# Antibody Fv designs against a Bacteroidota ABM domain-containing protein

The starting design is an antibody Fv that sits against a helical stretch and the following loop of its target, an ABM domain-containing protein from Bacteroidota. All structures are predicted, and the binding outcomes are computed from their interfaces rather than measured.

Target: MKTLHLLFFALFTVLLSCNSDSKENLVVFVKYKTQPNKNIDAVVALKTLIGEVEKEEHFKQIKMYIDPNDNSNILLYEEWEDESYYKNEHMKTEHLQKFIGESSTFLAGPPEISFWKLNTVYE

Starting design: VH: EVKLHQSGAELVNPGASVKISCKAPGYESSFLLLEWVKQRPGHGLEWIGEILPITGSTNYNEKFKDKATFTADTSSNTAYMQLSSLTSDDSAVYYCAKYFFAYWGQGTTVTVSS VL: DIELTQSPSSMYASLGERVTITCKASQDISDKLNWFQQKPGKSPKTLIYHASNLADGVPSRFSGSGSGQDYSLIISSLEFEDMGIYYCLQGYSLPWTFGGGTKLELK

In silico complex, binder last:
Amino acid sequence: MKTLHLLFFALFTVLLSCNSDSKENLVVFVKYKTQPNKNIDAVVALKTLIGEVEKEEHFKQIKMYIDPNDNSNILLYEEWEDESYYKNEHMKTEHLQKFIGESSTFLAGPPEISFWKLNTVYE
Amino acid sequence: EVKLHQSGAELVNPGASVKISCKAPGYESSFLLLEWVKQRPGHGLEWIGEILPITGSTNYNEKFKDKATFTADTSSNTAYMQLSSLTSDDSAVYYCAKYFFAYWGQGTTVTVSS
Amino acid sequence: DIELTQSPSSMYASLGERVTITCKASQDISDKLNWFQQKPGKSPKTLIYHASNLADGVPSRFSGSGSGQDYSLIISSLEFEDMGIYYCLQGYSLPWTFGGGTKLELK
């Protein structure tokens, strides 16, 4: 009886922490269009970049999606703990600046970047 | 090859302001940090600060925070530095640079006259 | 602020001579040190980035070495075109800071 009560209390505190943090996170969608026949080069460069990005403070996750009908379209879903860090520190990092500076060799134009917040999850 | 093009030389009066432009080609220019550097004859190089054009985020050298103001127009790929309350100490060549000083503009000479 | 101390402040050297210019940082900067050359009336030009990487189009007679606080730029065999002022720059922490420069003159 008493051990079950302790498990209830511990589970309750974990759920509260997860809900609060996930709704406060910055969600970023980044859409890339690659040059003709440069999709593999772009994916390799992105994987190299993300390998450094995942070491950054406030990083939560990145998901990379490839358009199944046109592999020159790449979409990143990014999740960050801190919007100010993203705009003032992450975008100024050496690894991101290097990726951007090299990107004209494999991207067709500017990335499309949009900022979002999670509102509700439906399952 | 990246080429940064700065506005021309300025002859200005003490107490006035001047606005220097730096234009860089390519869509990536708005996503790259742009650095501003001061060089007085015989005084070497001083970092003034930087701007990330796409977000407008800036870092100023504390020495220049009350002297220089950075802005950017992403639609024209042009960044600006305004120098205010000019004195003879502001007479210098000013450079813009990108890709962490890998590429430099040609410099803009500012001369503050009496 | 991280202070960079270059040595010497100026020097004379003969054609074909090996030249070494040093840059000492006030703290460990983890190889985040770049070297630049500036010829009279010209913009600075990057020679070396991240302590030892030769920039594109820079002659192989230029090299960089060092770690921690102590860095060197080396010209293995001086040529006439190498006259100018050489600067180091740290990219470890804001504010970015330059060394005082080293003026290299041919004798």

Binder residues carry H: (heavy chain) or L: (light chain) and are numbered sequentially along each chain; unprefixed residues are the target's.

In CDR-H1, H:Tyr27 and H:Phe31 reach the loop around Pro110, while H:Leu32 and H:Leu33 lie against Gln97. In CDR-H2, H:Leu52 and H:Thr55 cover Met91, and H:Ser57 hydrogen-bonds to Asn88 and Lys92. H:Tyr99 rests on Lys98, and Glu94 takes a salt bridge from L:Lys32 and a hydrogen bond from L:His50.

Each design is built on and compared with the baseline, the best design so far.

## 1. H:Phe100→Leu

H:Phe100, in CDR-H3, has no stable contact with the target. Once leucine is introduced, the Fv becomes a tighter predicted binder, and this design is the new baseline.

H:Leu100 packs against Glu94 and Gln97, while neighbouring H:Tyr99 gains contact with Gly101 and a hydrogen bond to Glu102. The smaller side chain may let the loop settle against the helix.

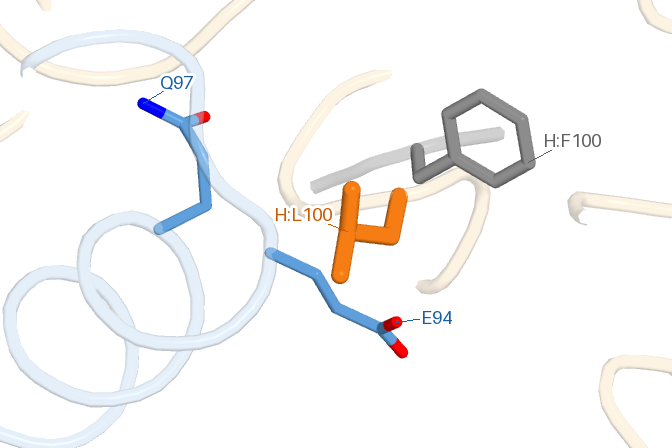
H:Phe100→Leu beside Glu94 and Gln97, with the old side chain gray, the new one orange and target residues blue. Here and below, any dashes link polar atoms that lie close in one sampled model; only those that persist from model to model count as bonds in the text.

## 2. H:Phe31→Trp

H:Phe31 touches Ile100, Pro110 and Pro111, and its backbone hydrogen-bonds to Gln97. Grafting tryptophan onto the baseline leaves its modelled grip unchanged, so phenylalanine stays.

The larger ring reaches Met91 and Ile113 but leaves Pro110, perhaps an even trade. The backbone bond persists.

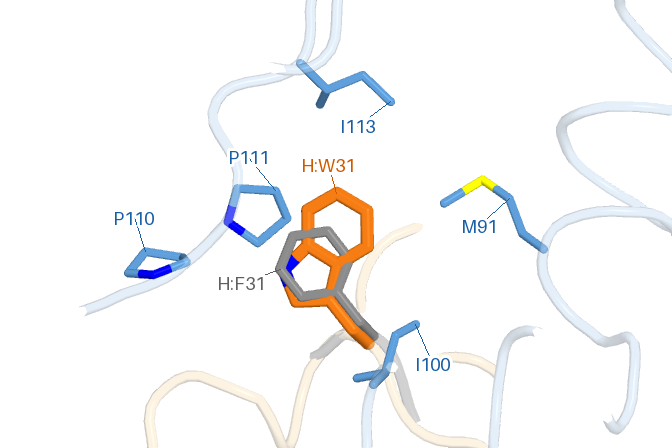
H:Phe31→Trp with Met91, Ile100, Pro110, Pro111 and Ile113.

## 3. H:Thr58→Ile

H:Thr58, in CDR-H2, only grazes Lys92. With isoleucine here, the predicted binding verdict is steady, and the baseline stands.

Isoleucine is just as peripheral, which probably explains why losing the hydroxyl matters little.

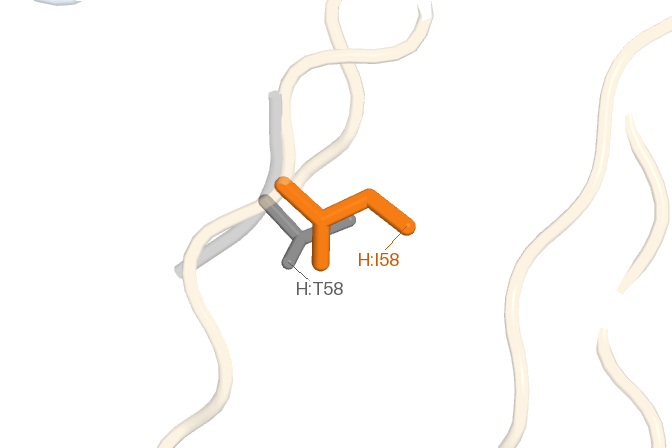
H:Thr58→Ile, with no target residue near enough to draw.

## 4. H:Ser57→Ile

H:Ser57 hydrogen-bonds to Asn88 and Lys92. In summary, the mutation is a predicted setback and is dropped.

Isoleucine lies against Lys87 and Asn88, but its side chain cannot form hydrogen bonds, a likely cost on this polar patch. Elsewhere, H:Tyr99 loses its bond to Glu102.

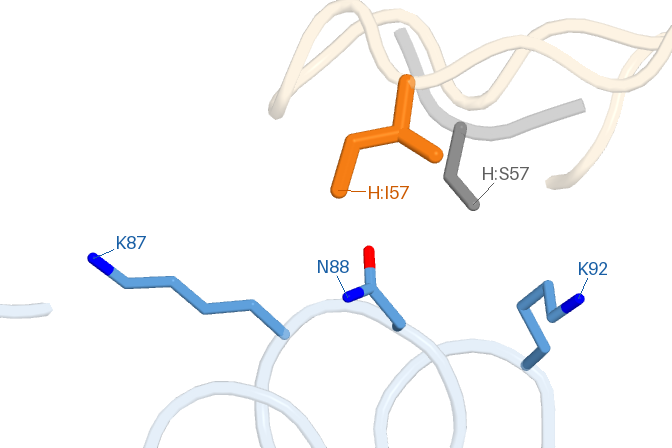
H:Ser57→Ile with Lys87, Asn88 and Lys92.

## 5. H:Tyr27→Trp

H:Tyr27 hydrogen-bonds to the side chain and backbone of Ser103 and contacts Ser104, Gly109 and Pro110. Due to the mutation, the modelled interaction is reinforced, and H:Trp27 joins the baseline.

Tryptophan gives up those hydrogen bonds and spreads across Ser103, Leu107, Gly109, Pro110 and Pro111. Covering this largely nonpolar loop with a broad ring appears to be worth more than the polar bonds.

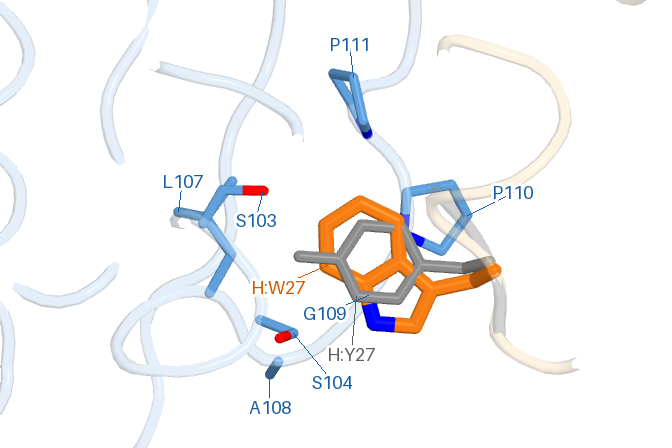
H:Tyr27→Trp with Ser103, Ser104 and the loop from Leu107 to Pro111.

## 6. H:Phe31→Trp

The mutation from design 2 now accompanies H:Trp27. Here H:Phe31 touches Ile100, Pro110, Pro111 and Ile113, with its backbone bonded to Gln97. The change reads as a non-event for predicted binding and is not kept.

Tryptophan again exchanges Pro110 for Met91, suggesting that extra bulk shifts the packing without improving it.

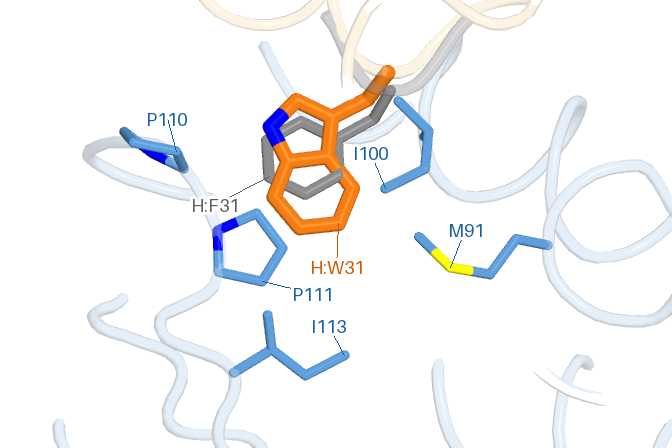
H:Phe31→Trp among Met91, Ile100, Pro110, Pro111 and Ile113.

## 7. H:Leu52→Met

H:Leu52 rests on Met91. Once methionine is introduced, the Fv becomes a weaker predicted binder, so leucine stays.

Methionine keeps Met91 and adds Lys92, so the contacts do not explain the loss. Ordering a more flexible side chain is one possible cost.

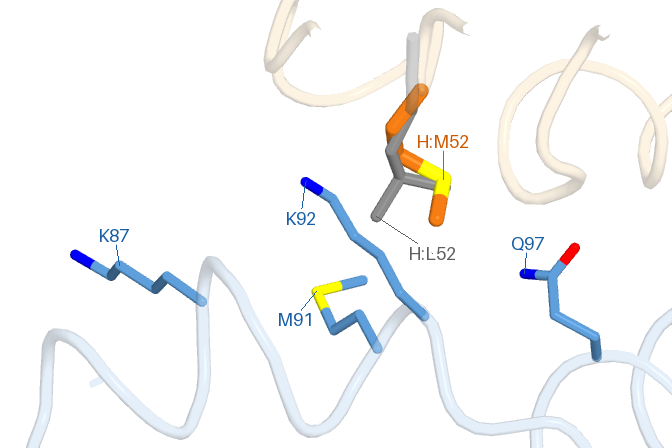
H:Leu52→Met with Lys87, Met91, Lys92 and Gln97.

## 8. H:Leu32→Glu

H:Leu32 fits against Gln97, Ile100 and Gly101 on the helix. Grafting glutamate onto the baseline loosens its computed grip, and the mutation is discarded.

Glutamate retains only Ile100. H:Trp27 loses Ser103, and H:Tyr99 trades Lys98 and Gly101 for Glu94. A charge with no partner probably suits this snug site poorly and unsettles nearby packing.

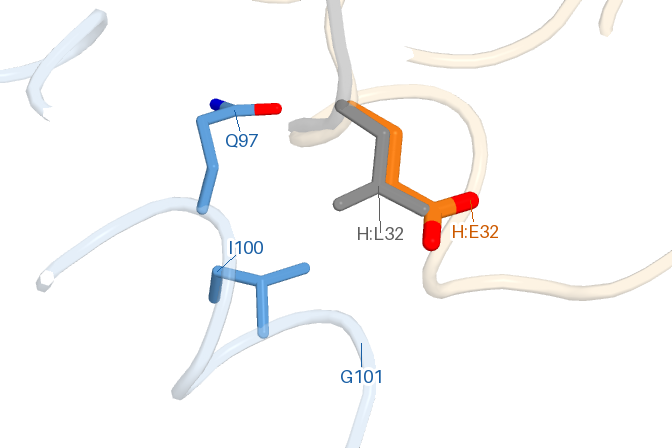
H:Leu32→Glu with Gln97, Ile100 and Gly101.

## 9. H:Phe31→Tyr

H:Phe31 again starts against Ile100, Pro110, Pro111 and Ile113. With tyrosine, the computed binding verdict is steady, and the baseline is unchanged.

Tyrosine keeps the backbone bond to Gln97 and adds a hydrogen bond to the Pro111 backbone, but loses Ile113. The site seems to accept the tested aromatic rings about equally.

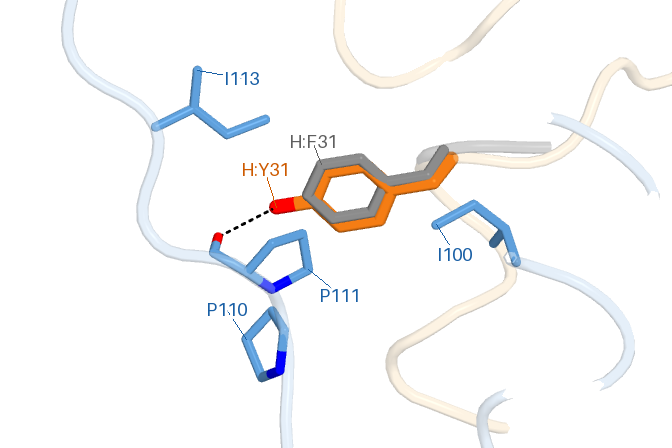
H:Phe31→Tyr with Ile100, Pro110, Pro111 and Ile113.

## 10. H:Leu33→Arg

H:Leu33 contacts Lys92 and Gln97, and its backbone hydrogen-bonds to Gln97. The prediction for arginine amounts to a large setback, and leucine is retained.

The variant cannot be placed reliably on the target, so its contacts are unknown. A long, positive side chain might crowd this site and repel Lys92.

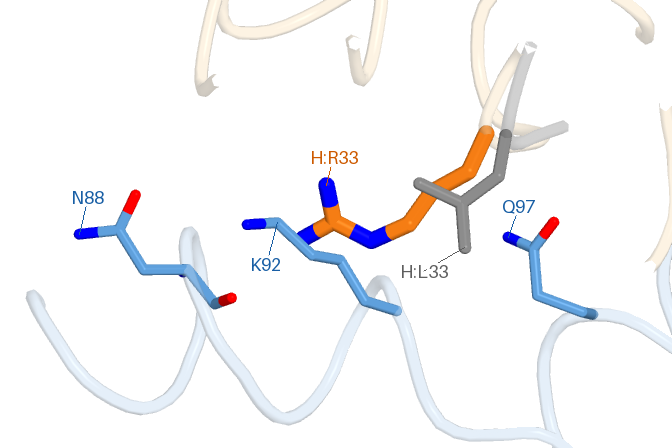
H:Leu33→Arg laid onto the baseline's pose, with Asn88, Lys92 and Gln97.

## 11. H:Leu32→Phe

H:Leu32, lying against Gln97, Ile100 and Gly101, now becomes aromatic. Due to this mutation, the modelled interaction is severely undermined, and the baseline stands.

Phenylalanine keeps Ile100 and Gly101 but loses Gln97. H:Leu100 also loses Gln97, H:Trp27 loses Ser103, and H:Tyr99 no longer bonds to Glu102. Taken with the glutamate result, this suggests that the site needs leucine's shape as well as its nonpolar character.

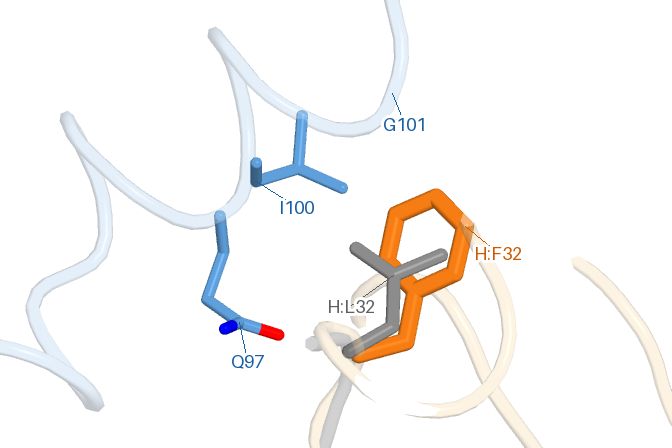
H:Leu32→Phe with Gln97, Ile100 and Gly101.

## 12. H:Leu34→Asn + H:Ala102→Lys

Neither H:Leu34 in CDR-H1 nor H:Ala102 in CDR-H3 touches the target consistently. The pair reads as a gain for predicted binding, and both mutations enter the baseline.

H:Lys102 forms a salt bridge with the target's Glu102, against which H:Tyr99 now also packs. H:Asn34 makes no lasting contact. The salt bridge is a plausible contributor, but neither mutation is tested alone, so the credit cannot be assigned.

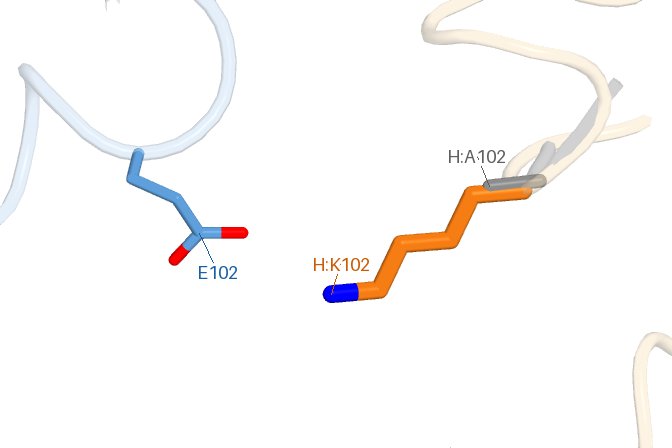
H:Ala102→Lys with the target's Glu102.

## 13. L:Ser93→Asn

L:Ser93, in CDR-L3, has no persistent target contact. Once asparagine is introduced, the Fv is predicted to bind neither more tightly nor more weakly, so serine stays.

Asparagine finds no stable partner either, probably because the position lies outside the working interface.

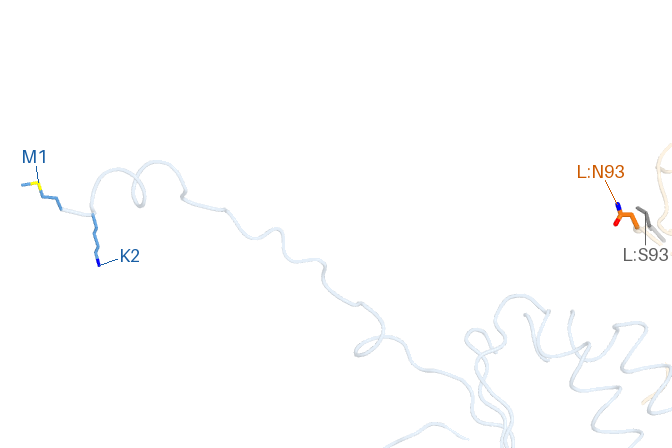
L:Ser93→Asn with the target's Met1 and Lys2.

## 14. H:Ser57→Tyr

H:Ser57 sits against Asn88 and hydrogen-bonds to it and to Lys92. Grafting tyrosine onto the baseline loosens its predicted grip, and serine is kept.

Tyrosine touches and hydrogen-bonds to Lys92 but loses Asn88. Since isoleucine also forfeits the Asn88 bond, serine's advantage probably lies in being small and polar enough to bridge these residues.

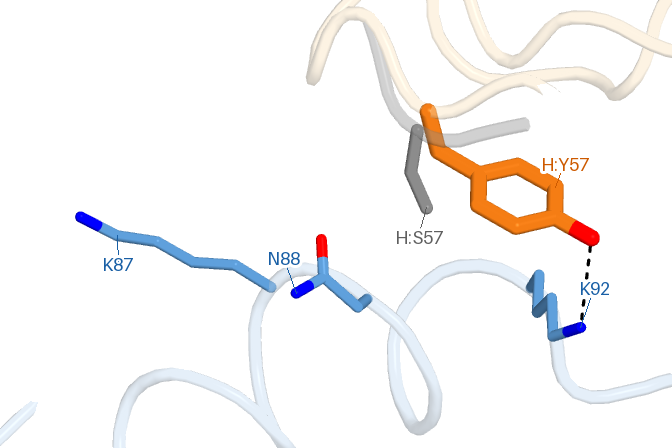
H:Ser57→Tyr with Lys87, Asn88 and Lys92.

## The final design

Design 12 is the best overall and is predicted to bind far better than the start. It carries H:Tyr27→Trp + H:Leu34→Asn + H:Phe100→Leu + H:Ala102→Lys, and its interface is modelled with confidence.

Final design: VH: EVKLHQSGAELVNPGASVKISCKAPGWESSFLLNEWVKQRPGHGLEWIGEILPITGSTNYNEKFKDKATFTADTSSNTAYMQLSSLTSDDSAVYYCAKYLFKYWGQGTTVTVSS VL: DIELTQSPSSMYASLGERVTITCKASQDISDKLNWFQQKPGKSPKTLIYHASNLADGVPSRFSGSGSGQDYSLIISSLEFEDMGIYYCLQGYSLPWTFGGGTKLELK

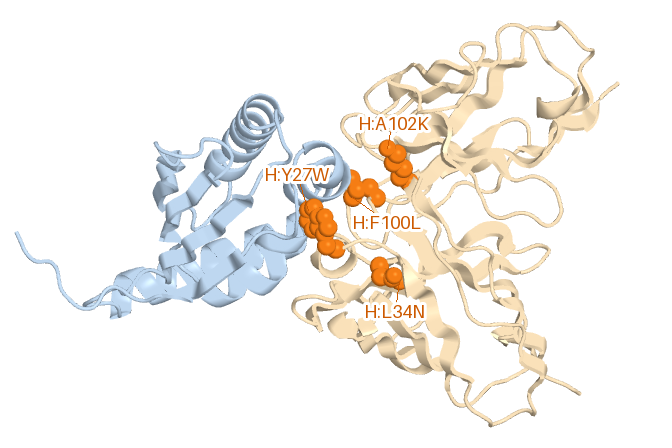
The final complex, with the target pale blue, the binder pale orange and side chains that differ from the start as orange spheres.

## What this target wants

The predictions favor aromatic rings over the Pro110 loop: tryptophan at H:27, and phenylalanine, tyrosine or tryptophan at H:31. Along the helical surface from Met91 to Gly101, they favor leucine at H:32, H:33, H:52 and H:100.

Polar contacts surround this core in the best model. H:Ser57 bridges Asn88 and Lys92, H:Tyr99 and H:Lys102 (tested only alongside H:Asn34) engage Glu102, and the unvaried L:Lys32 and L:His50 hold Glu94.

The predictions argue most strongly against phenylalanine at H:32 and arginine at H:33, and also against glutamate at H:32, methionine at H:52 and bulky replacements for H:Ser57.